Substitutions in a nanobody designed against RelE

The target was the mRNA-degrading endonuclease RelE, the toxin of the RelBE toxin-antitoxin system, from Balneolaceae.

Target sequence: MKIIYAISFKKDLSKINDRNTRQQIKRAIQKAKKVDDFKKITNIKSIKGEKNAFRLRAGDYRIGLYLHEDTLELVRVAHRKDIYRLFP

Starting nanobody, numbered sequentially along the chain: QVQLQESGGGLVQPGGSLRLSCAASGRTSSTYAMGWFRQAPGKGREFVASIITFNGRTDYTDSVKGRFTISRDNAKNTMYLQMNNLKPEDTATYYCARADYAGGPYRAEKYQHWGQGTQVTVSS

The two are predicted to dock like this:
């Protein structure tokens, strides 16, 4: 899958300093990059009421993203407690 | 900071055409959405059309499909809305807007940057 990073995602990520957390986020993104079909992505859930919006699990963190055909647009990343109010 | 300026509104008879322009200036990201919204008196802002940068995909509200065309000129940093076969129900203030990411183009709350609006009046 192709990956694009919104400015908001980059800003969220810059605030996360924990080494293990950053590695978990990186691994989740790398796994998504390696597959050629969105349906093969694991640990992902759709968001009710929002077309093409998903949350991808990265340990205790969640990546809010949109799907555009073969491209994932990463928009937010936050702790699972916070992502619901931040994304979509 | 991003600044948006609409132009091209006016008074036109039913069945007529107008072309709206939205000139953008200031900082840009490589991935964003531009959109047109409209607001009639006493109503909320309604989605009209959008275009996203990285693949050029467009979306339209049902009532304008086949009559309105959104386009973009990257060299001029300008977005256009060609409005054909205009109807009285198209009368509204038209706003251009920009969001810092492409997903969810129908939702007004995702757009961080708004123009001041241009009036379109369709009347005999």
């Amino acid at each position: 899958m192709k990956i694009i990073y919104a400015i908001s995602f980059k800003k969220d990520l810059s605030k996360i300093n924990d080494r293990n957390t950053r590695q978990q986020i990186k691994r989740a993104i790398q796994k998504a990059k390696k597959v050629d079909d969105f349906k093969k992505i694991t640990n992902i859930k759709s968001i009710k009421g929002e077309k093409n919006a998903f949350r991808l699990r990265a340990g205790d963190y969640r990546i809010g993203l949109y799907l555009h055909e073969d491209t994932l647009e990463l928009v937010r990343v936050a702790h699972r407690k916070d992502i619901y109010r931040l994304f979509p | 900071q991003v600044q948006l300026q609409e132009s091209g509104g006016g008074l036109v008879q039913p069945g007529g055409s107008l072309r709206l322009s939205c000139a953008a200036s200031g900082r840009t990201s490589s991935t964003y959405a531009m959109g047109w919204f409209r607001q009639a008196p006493g109503k909320g802002r309604e989605f009209v059309a959008s275009i996203i940068t990285f693949n050029g995909r467009t979306d339209y509200t049902d009532s304008v499909k086949g009559r309105f065309t959104i386009s973009r000129d990257n060299a001029k940093n300008t977005m256009y809305l060609q409005m054909n076969n205009l109807k009285p129900e198209d009368t509204a203030t038209y706003y251009c807007a920009r969001a810092d990411y492409a997903g969810g183009p129908y939702r007004a709350e995702k757009y961080q940057h708004w123009g001041q609006g241009t009036q379109v009046t369709v009347s005999s």

None of these binders was made or assayed, so every structure and binding effect here is a prediction.

The first variant changed the binder's I to K at position 52, F to L at position 54 and Y to F at position 101. I52 had grazed target H68, F54 had rested on target I4, H68 and T71, and Y101 had lain against target Y66 and V75. The result was a large predicted loss, with no reliable placement on the target. Shrinking one packing residue and removing another's hydroxyl may both have mattered.

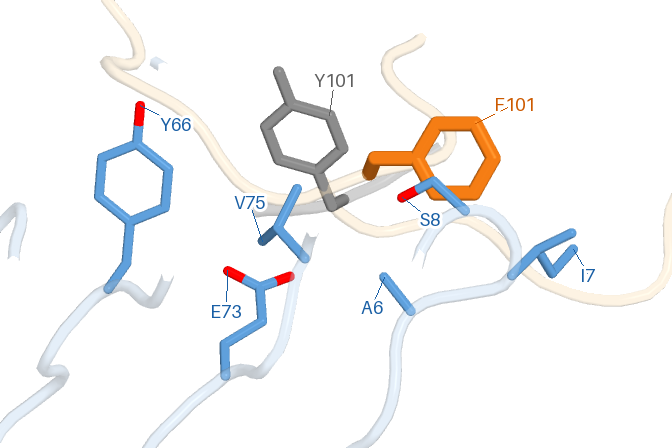
Y to F at position 101, overlaid on the earlier pose near target Y66 and V75, with the old side chain gray, the new one orange and target residues blue. The close-ups each come from a single predicted structure, whose polar contacts are dashed; a bond that most other predictions lack is treated as absent in the text.

The starting design, still the current lead, next received Y to W at position 101, G to M at position 103 and G to F at position 104. Beyond Y101's packing, G103 had made a backbone hydrogen bond to target E73, and G104 had brushed target E50 and Y66. Computed binding fell sharply, and no trustworthy pose emerged. The added bulk may have crowded CDR3, the binder's third variable loop.

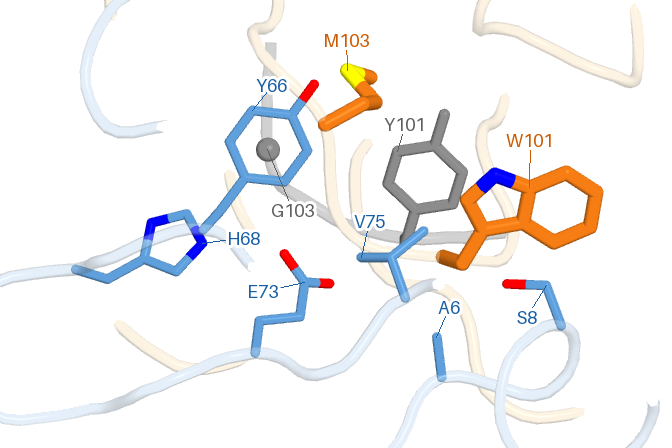
Y to W at position 101 and G to M at position 103, overlaid on the earlier pose near target Y66, E73 and V75.

Y to M at position 101 was then tried alone, replacing the ring that lay on target Y66 and V75. The predicted effect was negative, and the binder's placement became uncertain. In this lead, flexible methionine perhaps steadied the loop less well than tyrosine.

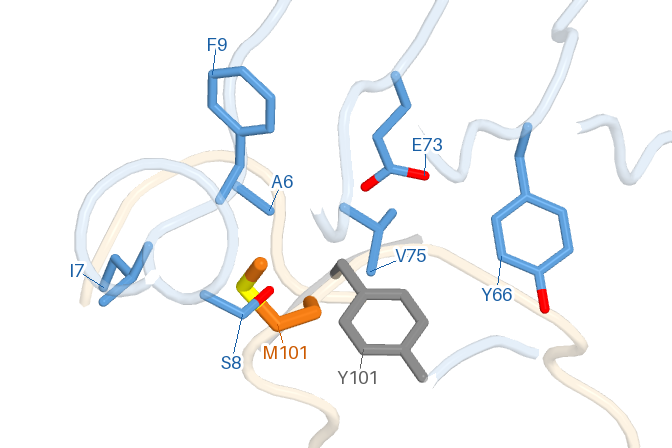
Y to M at position 101, overlaid on the earlier pose near target Y66 and V75.

Another variant combined F to S at position 54, A to Y at position 102 and G to A at position 104. F54 had covered target I4, H68 and T71, A102's backbone had bonded to target E73, and G104 had made only glancing contact. Computed binding went far down, leaving no dependable pose. Serine probably left the patch around I4 exposed, though either CDR3 substitution could have contributed.

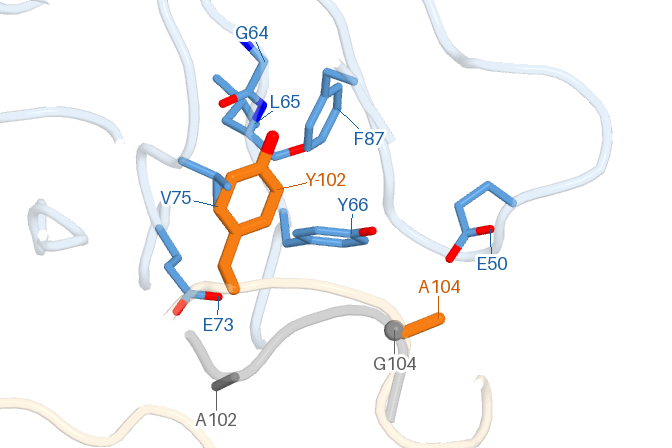
A to Y at position 102 and G to A at position 104, overlaid on the earlier pose near target Y66, E73 and V75.

Next came N to Y at position 55, Y to D at position 101 and A to Q at position 102. N55 had skimmed target H68, while Y101 and A102 had engaged target Y66, V75 and E73. A large predicted loss followed, and the complex could not be modelled reliably. One plausible cause was aspartate's negative charge on a largely nonpolar patch near target E73.

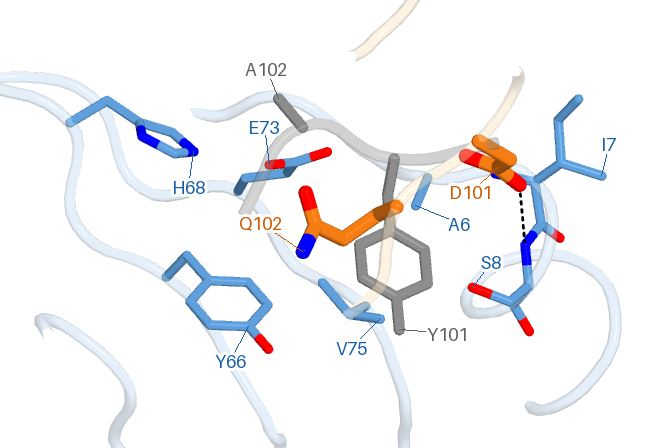
Y to D at position 101 and A to Q at position 102, near target Y66, E73 and V75.

Y to P at position 106 altered a CDR3 residue that had no lasting contact with the target. Computed binding went up, and this variant became the current lead. Proline made no steady contact either, and the salt bridge from binder R107 to target E50 disappeared. The contacts did not explain the gain, although proline restricts the backbone and may have favored a useful loop shape.

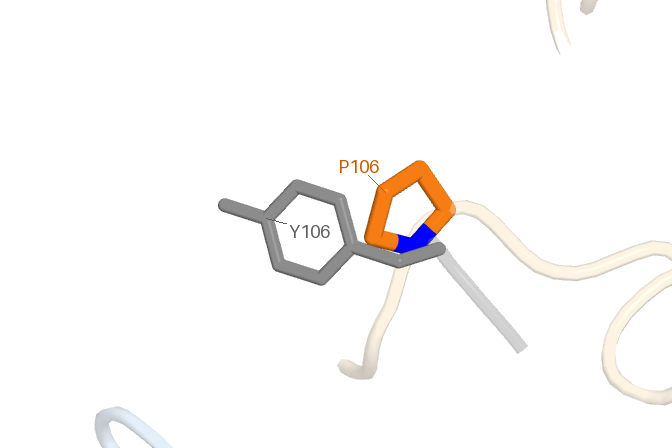
Y to P at position 106, with no target residue close enough to draw.

The new lead received N to G at position 55, D to G at position 100 and Y to A at position 101. N55 had lightly touched target H68, D100 had grazed target A6 and I7, and Y101 had covered target Y66 and V75. The predicted effect was strongly negative, with no settled pose. Trimming these side chains probably removed packing surface and loosened the loops.

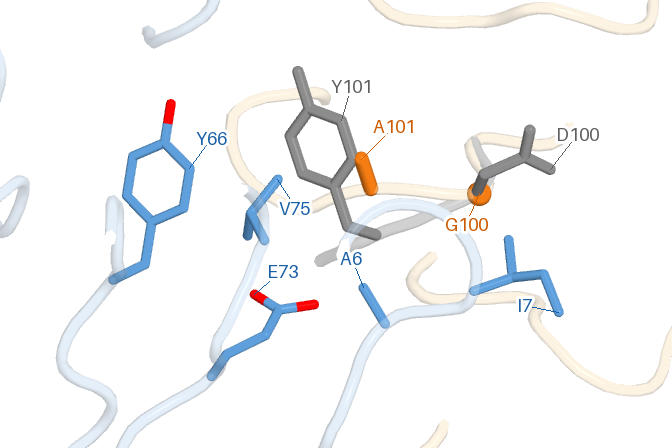
D to G at position 100 and Y to A at position 101, overlaid on the earlier pose near target A6, I7, Y66 and V75.

A further variant carried R to K at position 57, G to N at position 103 and G to I at position 104. R57 had formed a salt bridge with target E69, G103 had bonded to target E73, and G104 had brushed target Y66. Computed binding dropped steeply, and no convincing pose was found. Lysine kept the charge, so suspicion fell on the lost glycines, which permit tight backbone turns, but no substitution was isolated.

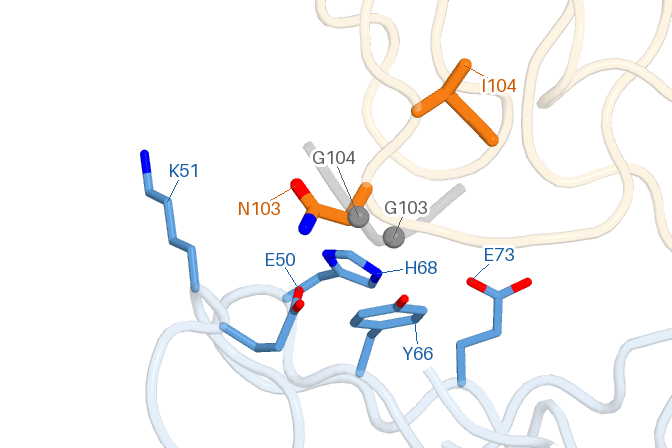
G to N at position 103 and G to I at position 104, near target Y66, H68 and E73.

S to D at position 29, S to G at position 30 and A to S at position 99 were introduced together. Of the old residues, only S30 had steadily touched the target, at I7. This brought a large predicted gain, and all three were carried forward. D29 packed against target K10 and formed a salt bridge with it, G30 skimmed target Y5, A6, I7 and K10, and S99 made no steady contact.

The surrounding CDR1 loop also shifted. Binder T28 now rested on target I7, and binder T31 packed on target I4 and paired its backbone with target Y5, while binder Y32 gave up its hold on I4 and Y5. The new charge pair and glycine's flexibility may have helped seat the loop, though the credit belonged to the set.

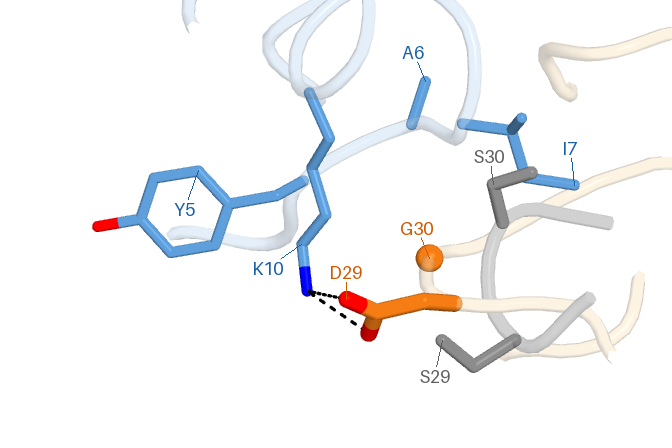
S to D at position 29 and S to G at position 30, with the old binder overlaid on the new pose near target I7 and K10.

In this lead, Y to K at position 101 replaced the ring on target Y66 and V75. Computed binding was essentially unchanged, and the lead was kept. Lysine packed on the same residues, presumably through its long hydrocarbon stem, while binder D29 traded its salt bridge for a backbone hydrogen bond to target K10. A ring was thus dispensable here, and the earlier methionine result may have reflected a less secure lead.

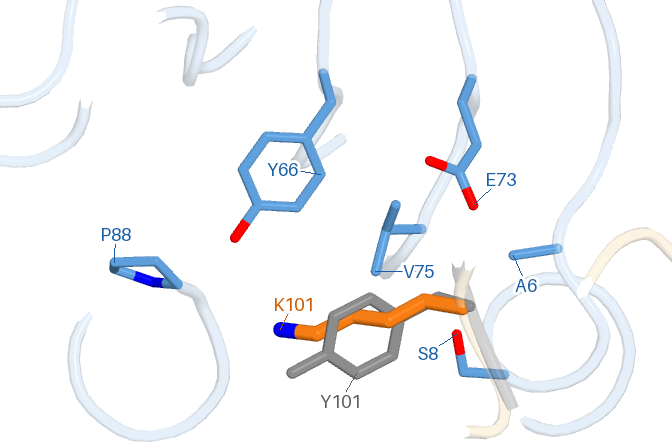
Y to K at position 101, near target Y66 and V75.

The next substitutions were F to M at position 54, G to N at position 103 and P to I at position 105. F54 had spanned target I4, H68 and T71, G103 had bonded to target E73, and P105 had grazed target E50. The predicted loss was large. M54 retained only I4, N103 added packing and hydrogen bonding with E73, and I105 brushed target Y66. The extra contacts apparently could not offset reduced coverage at position 54 or an altered loop shape.

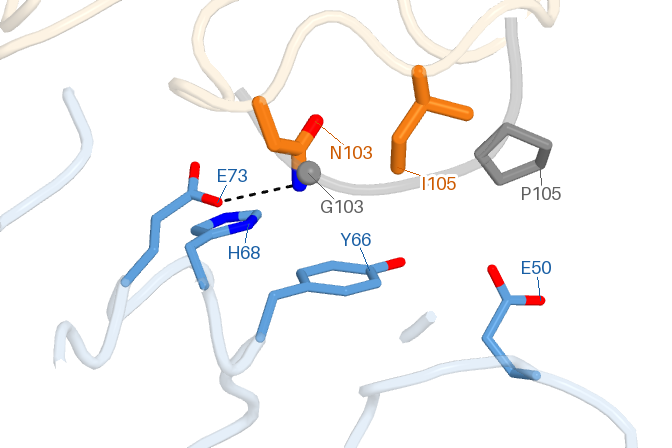
G to N at position 103 and P to I at position 105, near target E50, Y66 and E73.

D to Q at position 100 was tested by itself. In the current lead, D100 packed on target I7 and S8, paired its backbone with both, and formed a salt bridge with target K11. Computed binding went down heavily. Glutamine kept only the packing on I7, and binder T28 and D29 lost their grip on target I7 and K10. The short, charged aspartate had probably anchored the binder at the start of this target helix.

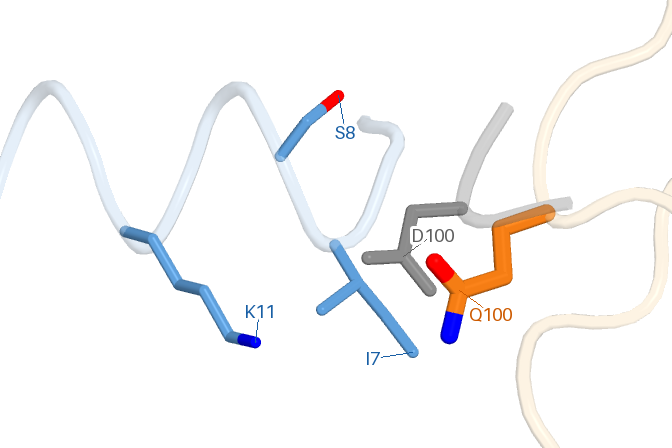
D to Q at position 100, near target I7, S8 and K11.

D to Q at position 100 was then combined with F to Y at position 54 and Y to T at position 101. The old residues had held the target's helix, its I4 patch and its Y66 patch, respectively. The predicted effect was strongly negative. Q100 preserved the backbone bonds this time but lacked the K11 salt bridge, Y54 lost target H68, and T101 touched target A6 and V75 but not Y66. Both glutamine variants lacked the charge pair, suggesting that it mattered.

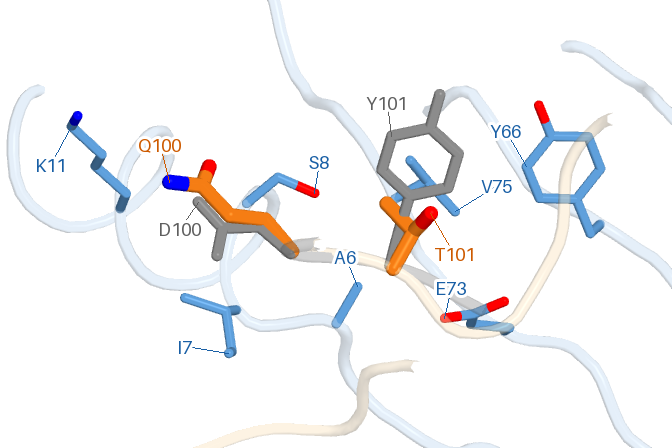
D to Q at position 100 and Y to T at position 101, near target S8, K11, Y66 and V75.

Another variant joined G to A at position 30, F to V at position 54 and D to R at position 100. G30 had lain lightly along target Y5, A6, I7 and K10, F54 had covered the I4 patch, and D100 had paired with target K11. Computed binding fell a long way, with no credible pose. Arginine was probably repelled by K11, although the other substitutions may have added to the loss.

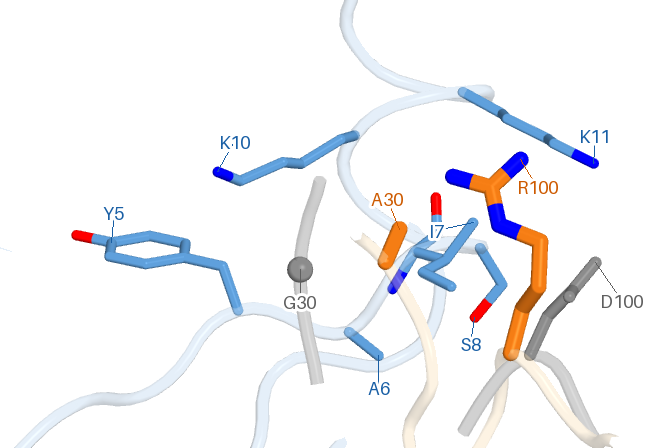
G to A at position 30 and D to R at position 100, overlaid on the earlier pose near target I7, K10 and K11.

T to W at position 31 replaced a residue that packed on target I4 and hydrogen bonded with the backbone of target Y5 and I7. A large predicted loss resulted. Tryptophan reached target I4 and T71 but made none of those bonds, and binder T28, D29 and Y32 lost packing on the helix. The bulky ring likely pushed CDR1 away from the target's backbone.

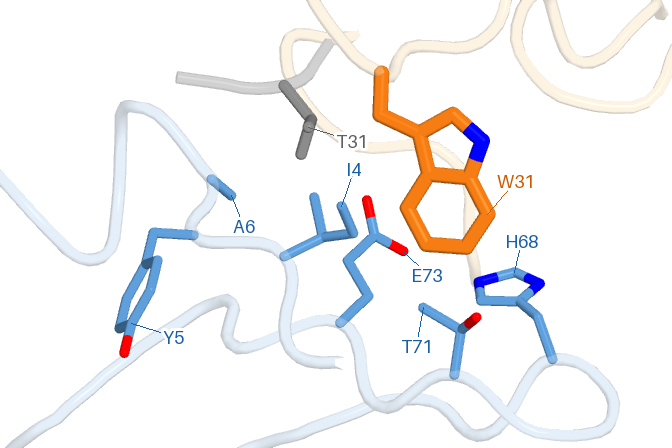
T to W at position 31, near target I4, Y5 and T71.

I to L at position 52, T to S at position 53 and R to K at position 107 formed the next variant. I52 had grazed target H68, and the others had no lasting contact. The predicted effect was positive, making this the current lead. None of the new residues steadily touched the target. However, binder R27 now packed on target I7 and K11, T28 left I7, and D29 exchanged its salt bridge for a backbone hydrogen bond to target K10. The benefit was presumably indirect, through loop positioning.

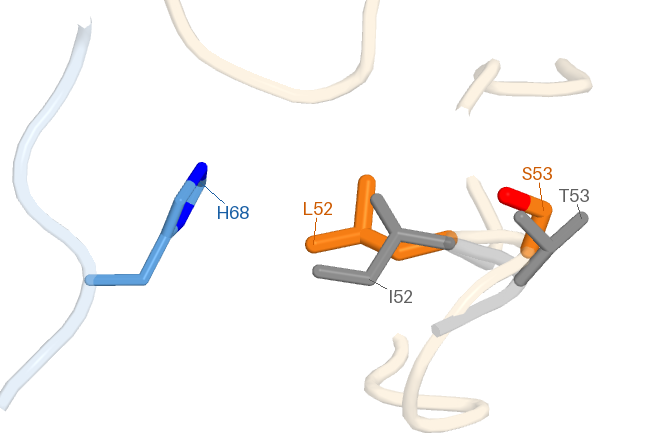
I to L at position 52 and T to S at position 53, near target H68.

That lead received Y to R at position 32, D to S at position 100 and Y to I at position 101. Y32 had rested on target I7, D100 had gripped target I7, S8 and K11, and Y101 had covered target Y66 and V75. Computed binding dropped greatly, and the pose became unreliable. Removing the aspartate while adding a positive charge near the helix's lysines was a plausible cause.

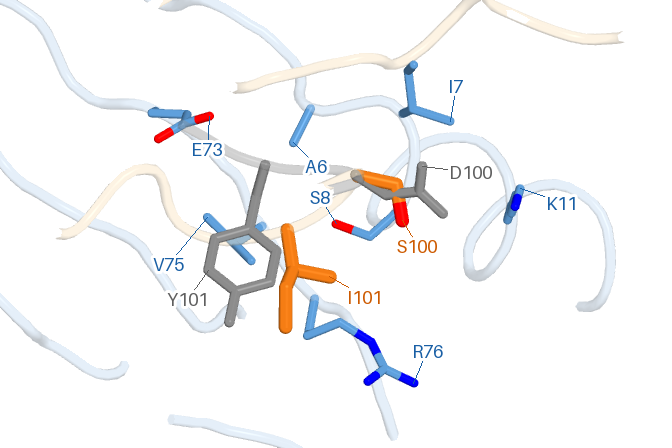
D to S at position 100 and Y to I at position 101, overlaid on the earlier pose near target S8, K11 and V75.

The best design therefore carried D29, G30, L52, S53, S99, P106 and K107. It showed a large predicted gain over the start, and its interface was modelled with confidence.

Final sequence: QVQLQESGGGLVQPGGSLRLSCAASGRTDGTYAMGWFRQAPGKGREFVASILSFNGRTDYTDSVKGRFTISRDNAKNTMYLQMNNLKPEDTATYYCARSDYAGGPPKAEKYQHWGQGTQVTVSS

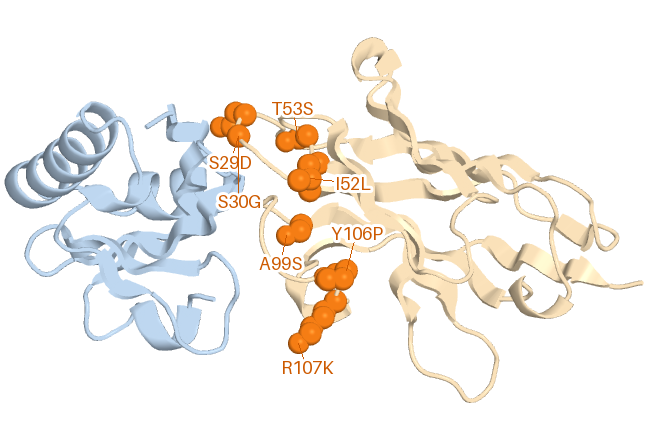
The whole final complex, with the target pale blue, the binder pale orange and side chains that differ from the start as orange spheres.

The predictions favored a binder that lay close along target residues I4 through K11. The clearest preferences, each supported by a single substitution, were a small threonine at position 31, bonding with the target's backbone, and aspartate at position 100, pairing with target K11. Binder R27 and Y32 supplied packing on target I7. D29 and G30 belonged to a favorable set, although the salt bridge to target K10 proved dispensable.

On the target's strands, the favored design kept phenylalanine at position 54 over I4 and H68, and a side chain able to span Y66 and V75 at position 101, either tyrosine or, in the one lead tested, lysine. Small residues at positions 102 and 103 offered their backbones to target E73, and binder R57 paired with target E69. The predictions disfavored bulk at position 31 and loss of the charge at position 100. Replacing F54 or the glycines at positions 103 and 104 also fared poorly, though only in combinations. Every predicted gain included substitutions outside the steady contacts, suggesting that this target rewarded keeping the anchors while adjusting the loops around them.